Mutating a nanobody against a Fabaceae tetratricopeptide repeat protein 7B-like

The target, tetratricopeptide repeat protein 7B-like from Fabaceae: MAMTGKLFEAQSLNKEAFISYSISLSIEPDYIPSINSTAKLLIKLGMQSLPLARSFLMNALRLEPTNQDAWFNLGLVSKMEGSLQQAADCFQAAYELALSTPVQKFE

The starting nanobody (numbered sequentially along the chain): EVQLVESGGGLVQAGGSLRLSCAASGRSFYLYNMGWFRQAPGKERTFVARIFGLDDTAYYADSVKGRFTISRDNAKNTVYLQMNSLKPEDTAIYYCAAKRIRSPSGEYPYWGQGTQVTVSS

A model of the two together, with the target as the first chain:
């Protein structure tokens, strides 16, 4: 039963996922997992959605500057927009964060 | 590594204005949070303003809100501090500082040498 539900969810993943993250953000606008997931969906939608995806990712990095997933996705956006040096910088940041021990002090 | 050089300090009468500049060396300037700090004679260095590297969100000490504006120009690798309605208590050495956006520390590891601002009554 759970596997059948997961298969249907995958078939309509983007629409149902977008609605779920939108509801999450209407309740808690600073919930970083939903910000990141929304940005990932916007990246999947293509070039026309990249400015909005970038906006979500910048917000996530302002709230949590050590978020590896946000850096990686900002690299993807930059690469798709043709900003290759910026993409490389972002991917390097994500890589370094993935290797480090996460001891965080938020400012 | 980034190197910072401040300029624009000087002597100004109370009520006047001054614009400080901080030139940063290096690539990827947008990956740094930038800030201004000041140190009055005989006192500890205190926060004035900071600007987030990616979207230019700015934060100010209460003592300067409404009078000072931090901004930056990524094309020139430069951060500015526009200081209006200056008061004698604004007299200090002003320092530009930088840290990487991804740094978990609240401390700024990169500092300029400072520029003197003197506000006469």
């Amino acid at each position: 039963m759970a596997m059948t539900g997961k298969l249907f969810e995958a078939q309509s993943l983007n629409k149902e996922a977008f609605i779920s993250y939108s509801i999450s953000l209407s309740i808690e606008p600073d919930y970083i997992p939903s910000i990141n997931s929304t940005a990932k969906l916007l990246i999947k939608l293509g070039m026309q959605s990249l400015p909005l995806a970038r906006s979500f990712l910048m917000n996530a990095l302002r709230l949590e500057p050590t978020n590896q997933d946000a850096w990686f996705n900002l690299g993807l956006v930059s690469k798709m927009e043709g900003s290759l040096q910026q993409a490389a910088d972002c991917f390097q940041a994500a890589y370094e964060l993935a290797l480090s021990t996460p001891v965080q002090k938020f400012e | 590594e980034v190197q910072l050089v401040e300029s624009g300090g000087g002597l100004v009468q109370a009520g006047g204005s001054l614009r400080l500049s901080c030139a940063a060396s290096g690539r990827s300037f947008y990956l740094y949070n930038m800030g201004w700090f000041r140190q009055a004679p005989g006192k500890e260095r205190t926060f004035v303003a900071r600007i987030f590297g990616l979207d230019d969100t700015a934060y100010y000490a209460d003592s300067v809100k409404g009078r000072f504006t931090i901004s930056r120009d990524n094309a020139k690798n430069t951060v500015y501090l526009q200081m209006n309605s200056l008061k004698p208590e604004d007299t200090a050495i002003y320092y530009c500082a930088a840290k990487r956006i991804r740094s978990p520390s609240g401390e700024y590891p990169y500092w300029g040498q400072g520029t003197q601002v003197t506000v006469s009554s």

All structures and binding effects described here come from computer predictions of the complex, not from measurements.

1. The first trial is R100G, in the nanobody's CDR3. The starting design has no reliable placement on the target, so Arg100 has no contacts to go by. Predicted affinity falls, and the mutant's placement is also uncertain. Glycine removes a positive charge and makes the backbone more flexible, and either could be responsible.

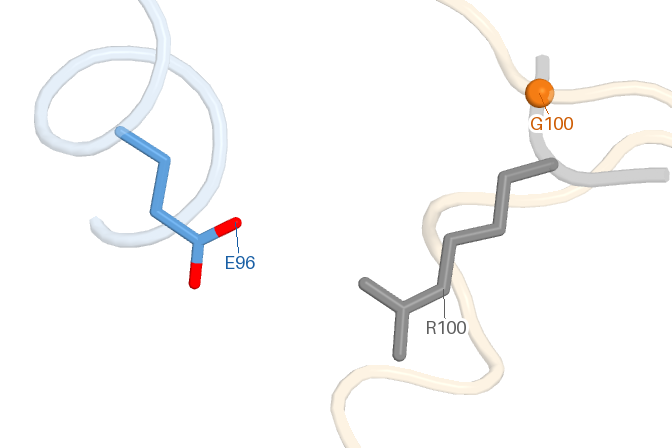
R100G near the target's Glu96, with the old side chain in gray, the new one in orange and target residues in blue. The close-ups each come from a single predicted structure, whose polar contacts are dashed; the text goes by what most predictions agree on, which may be fewer bonds.

2. L54Y puts a larger, aromatic side chain in CDR2, where Leu54 has no identifiable partner. The mutation is expected to reduce affinity. The model still cannot settle on a binding mode, so contacts offer no explanation.

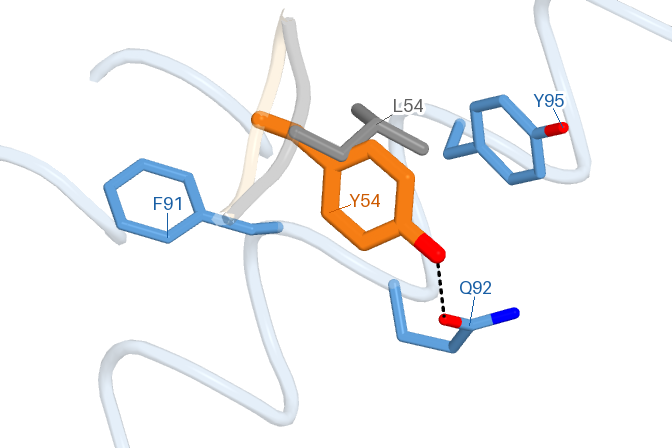
L54Y with target residues Phe91, Gln92 and Tyr95, the old binder superimposed on the new pose.

3. Next door, D55S trades a negative charge for a small hydroxyl group. What Asp55 touches is unknown in the starting design. The mutant is predicted to bind more weakly. Its position is just as doubtful, and I would not infer a lost salt bridge from this. The starting sequence remains the working design.

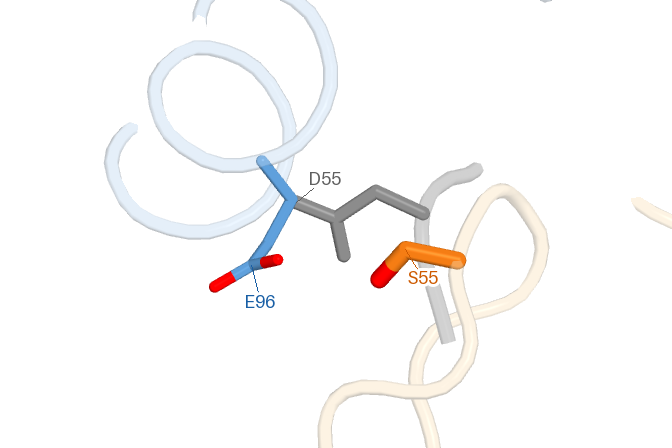
D55S and the target's Glu96, with the old binder overlaid on the new pose.

4. I101W replaces a branched aliphatic residue in CDR3, again without established contacts, with the bulkiest aromatic one. Predicted binding is reduced, and no trustworthy interface appears. The indole ring may be hard to accommodate, though that is only a guess.

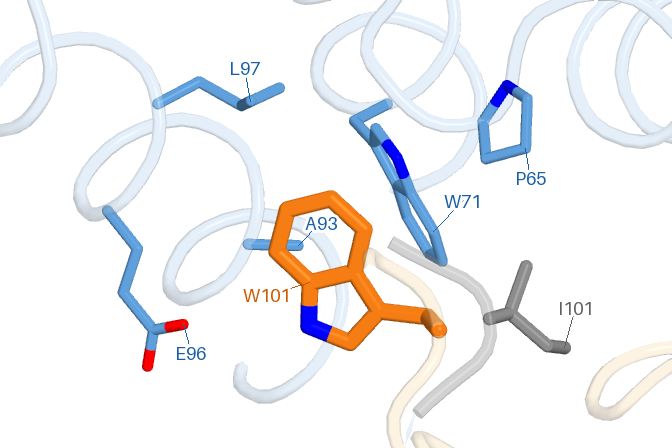
I101W with the target's Pro65, Trp71, Ala93, Glu96 and Leu97.

5. Further along CDR3, G106L adds a hydrophobic side chain where there was none. Gly106 cannot be assigned a target neighbor. Predicted affinity drops, with the docking still unresolved. Glycine allows backbone angles that leucine disfavors, so the cost could lie in the loop's own shape.

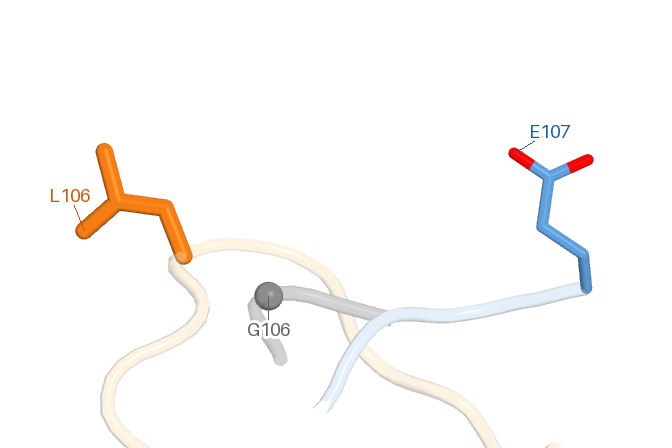
G106L shown with the target's Glu107.

6. L31I, in CDR1, keeps the side chain's size but moves its branch next to the backbone. Leu31 has no dependable contacts at this stage. This mutant is predicted to bind more weakly, and it cannot be placed reliably either. Since the two residues are isomers, shape is a likelier cause than hydrophobicity.

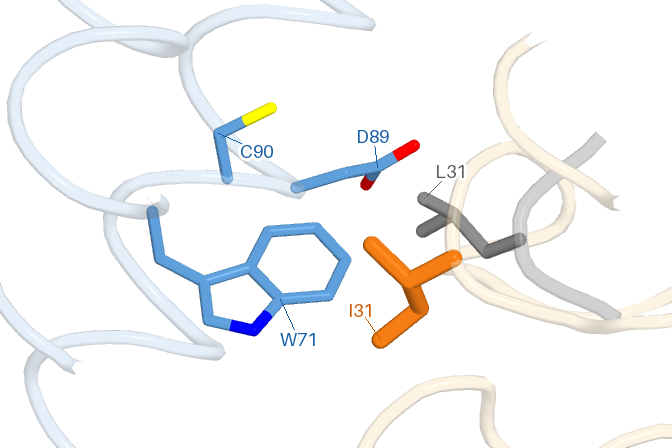
L31I with target residues Trp71, Asp89 and Cys90.

7. K99Y exchanges a flexible, positively charged residue at the start of CDR3 for an aromatic ring. The partners of Lys99, if any, are unknown. The change is expected to reduce affinity. There is no credible interface to say why, and the working design is still the original.

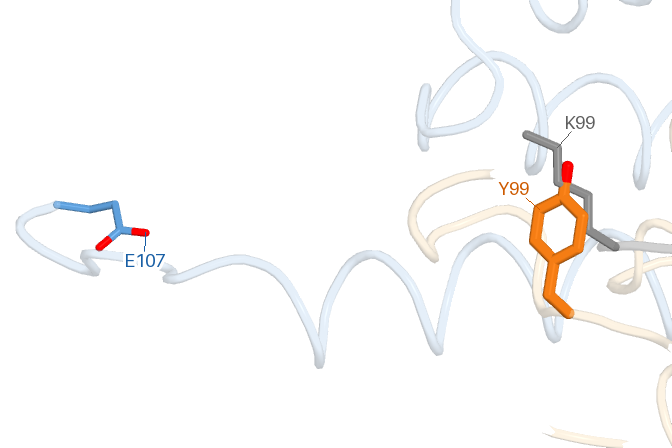
K99Y shown with the target's Glu107.

8. R102S swaps a long, charged CDR3 side chain, whose contacts are likewise undefined, for a short, neutral one. Predicted affinity rises. The nanobody now adopts a pose that can be interpreted, with Ser102 resting against the target's Trp71. Arginine's length or charge may have kept the loop from settling on this surface. R102S goes into the working design.

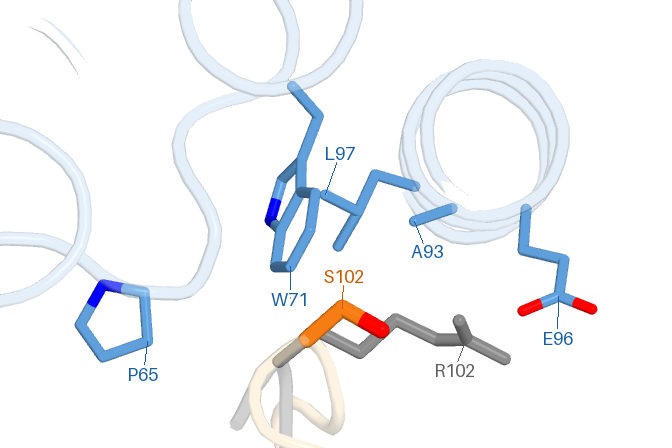
R102S with the target's Pro65, Trp71, Ala93, Glu96 and Leu97.

9. T57I changes a CDR2 residue that lies against the target's Arg62 in the working design. Predicted binding is reduced, and the pose becomes uncertain again. Isoleucine keeps threonine's branching but replaces the hydroxyl with an ethyl group, so a smaller, more polar residue may be a better neighbor for this arginine.

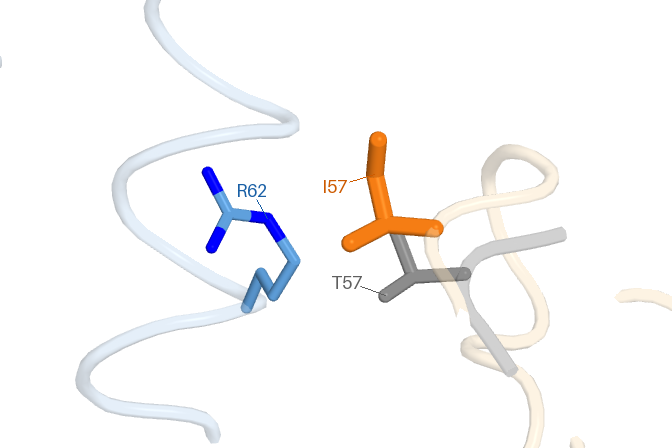
T57I beside the target's Arg62.

10. S102L places a larger hydrophobic residue where Ser102 meets the target's Trp71. Predicted affinity falls sharply, and the model loses its defined binding mode. Leucine would seem a natural partner for tryptophan, so hydrophobicity alone is evidently not enough. Its fork, one carbon further out than the first side-chain atom, may put bulk in an awkward place. Ser102 stays.

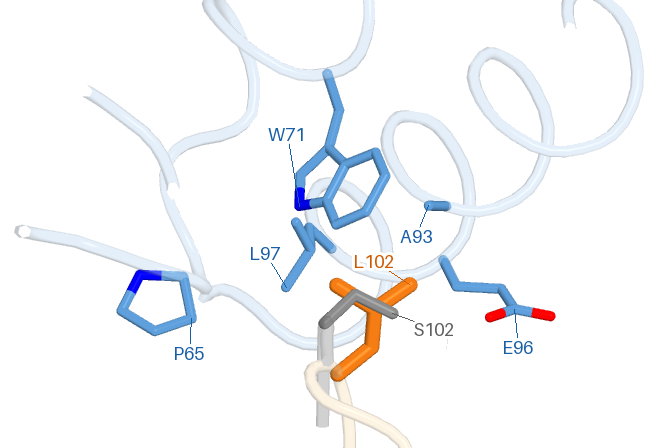
S102L with target residues Pro65, Trp71, Ala93, Glu96 and Leu97, the variant superimposed on the earlier design's pose.

11. F52S removes an aromatic ring from CDR2. Phe52 sits against the target's Leu61 and Arg62. The mutant is predicted to bind much more weakly and no longer has a reliable placement. A phenyl ring can cover both a leucine and the aliphatic stem of an arginine, whereas serine is probably too short and polar to do either.

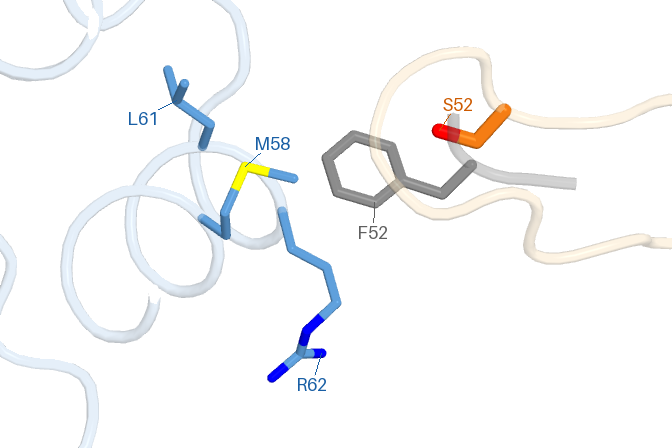
F52S with the target's Met58, Leu61 and Arg62.

12. Y59D introduces a negative charge in CDR2, where Tyr59 only grazes the target's Arg62. This is expected to reduce affinity greatly. No dependable pose remains, so there is no sign of the salt bridge one might imagine with Arg62. Such a marginal contact does not explain so large a loss; the tyrosine may instead help support the nanobody's own binding surface.

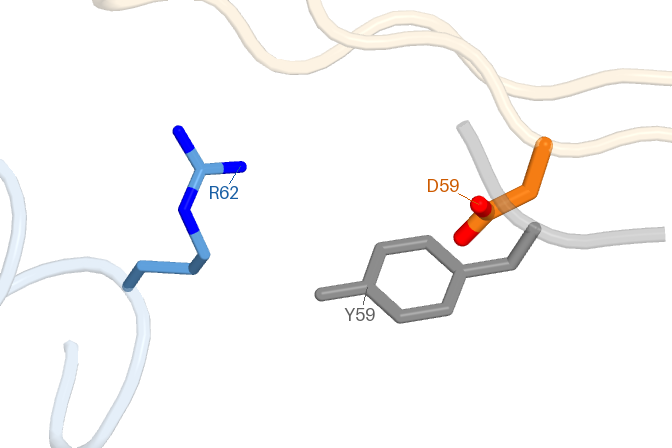
Y59D near the target's Arg62.

13. Y30F deletes a single hydroxyl in CDR1. Tyr30 leans on the target's Gln86 and hydrogen bonds to its Asp89. Predicted affinity falls. Phe30 retains the contact with Gln86, but the hydrogen bond is gone. This is an unusually clean comparison, and it suggests that the hydroxyl contributes by pairing with the target's carboxylate.

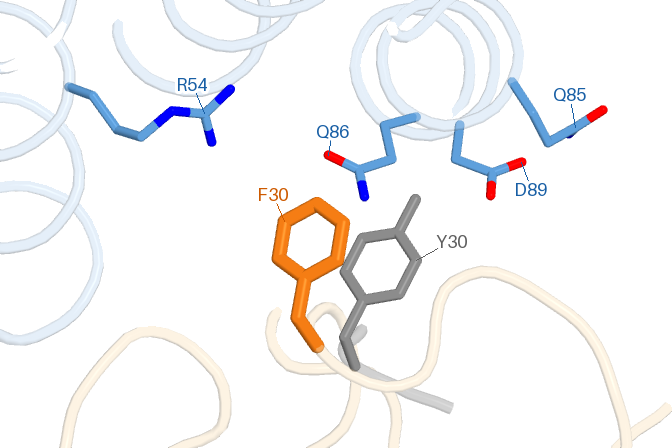
Y30F with target residues Arg54, Gln85, Gln86 and Asp89.

14. Y59R puts a positive charge in place of Tyr59, which makes only glancing contact with the target's Arg62. Predicted binding is reduced, though less than with aspartate, and the placement is again doubtful. Repulsion from Arg62 cannot account for both results, so loss of the aromatic ring is the likelier common cause. The working design still carries only R102S.

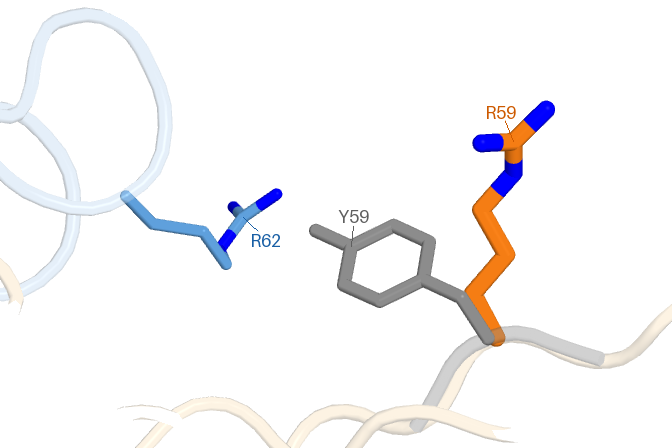
Y59R near the target's Arg62.

15. S102I returns to the CDR3 position where serine touches the target's Trp71. The mutation is expected to enhance affinity. Ile102 keeps that contact and also reaches the target's Glu96 and Leu97, while the nanobody's Leu54 gains a contact with Trp71. Given how leucine fared, geometry probably decides the matter: isoleucine branches right beside the backbone, which may steer its hydrophobic bulk onto this patch. Ile102 is carried forward.

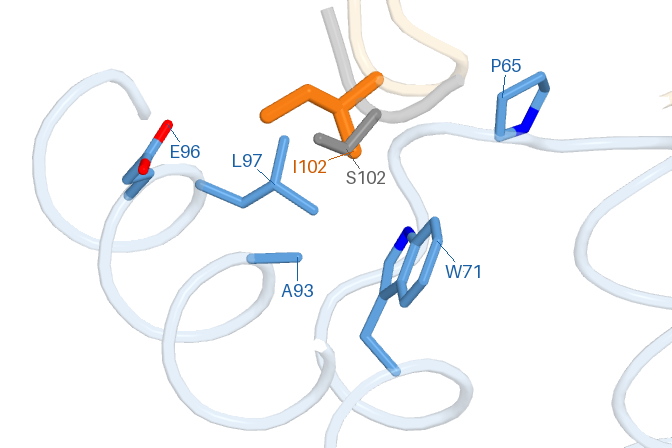
S102I with the target's Pro65, Trp71, Ala93, Glu96 and Leu97.

16. L31M puts an unbranched side chain in CDR1, where Leu31 now lies against the target's Trp71 and Asp89. Predicted affinity rises. Met31 has the same two partners, and the nanobody's Ile102 picks up the target's Ala93. Flexible methionine may let the loops seat more closely. That would agree with the loss seen for the more rigid isoleucine, although that trial used the starting design. L31M is kept.

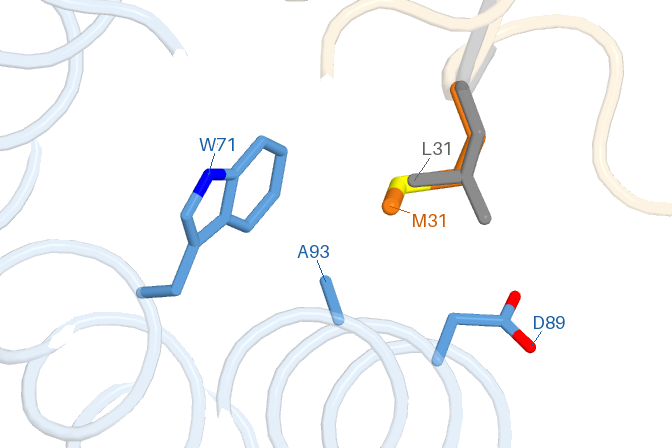
L31M with target residues Trp71, Asp89 and Ala93.

The best design overall therefore differs from the start by L31M/R102I. It is predicted to bind far more tightly, with moderate confidence in the modelled interface.

Its sequence: EVQLVESGGGLVQAGGSLRLSCAASGRSFYMYNMGWFRQAPGKERTFVARIFGLDDTAYYADSVKGRFTISRDNAKNTVYLQMNSLKPEDTAIYYCAAKRIISPSGEYPYWGQGTQVTVSS

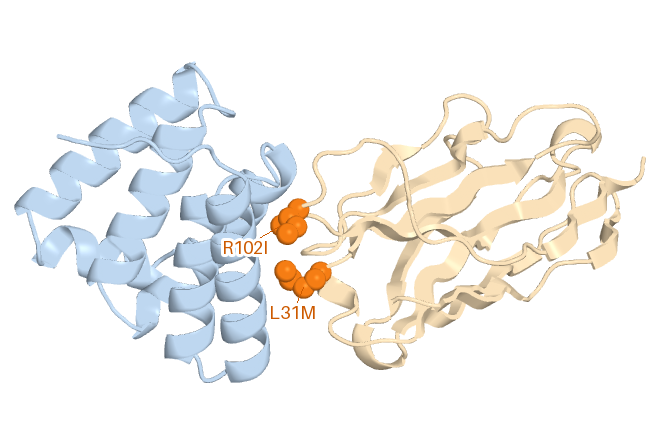
The final complex, with the target in pale blue, the nanobody in pale orange and the side chains that differ from the start as orange spheres.

The predictions favor a binder that surrounds the target's Trp71 with well-fitted hydrophobic side chains. The nanobody's Met31, Leu54, Ile101 and Ile102 all converge on it. Isoleucine does best of the residues tried at position 102, extending over the target's Ala93, Glu96 and Leu97, and flexible methionine is preferred at position 31.

A second helical patch, the target's Met58, Leu61 and Arg62, is covered by CDR2. Here the models favor an aromatic Phe52 against Leu61 and Arg62, with Leu54 on Met58 and Leu61, Asp55 on Met58, and a small, polar Thr57 beside Arg62. Tyr59 is worth keeping despite its minimal contact.

Two acidic target residues offer polar anchors. Asp89 takes hydrogen bonds from the nanobody's Ser28 and Tyr30, and Glu96 forms a salt bridge with its Arg100, so hydroxyl donors and a positive charge suit these spots. Ser28 itself was never varied.

On the nanobody, the predictions argue most strongly against leucine at 102, serine at 52 and aspartate at 59. They also disfavor arginine at 59 or 102, isoleucine at 57, and removing the Tyr30 hydroxyl. R100G, L54Y, D55S, I101W, G106L, L31I and K99Y all lower predicted affinity too, but they were tried only while the binding mode was unresolved, so they say less about this particular interface.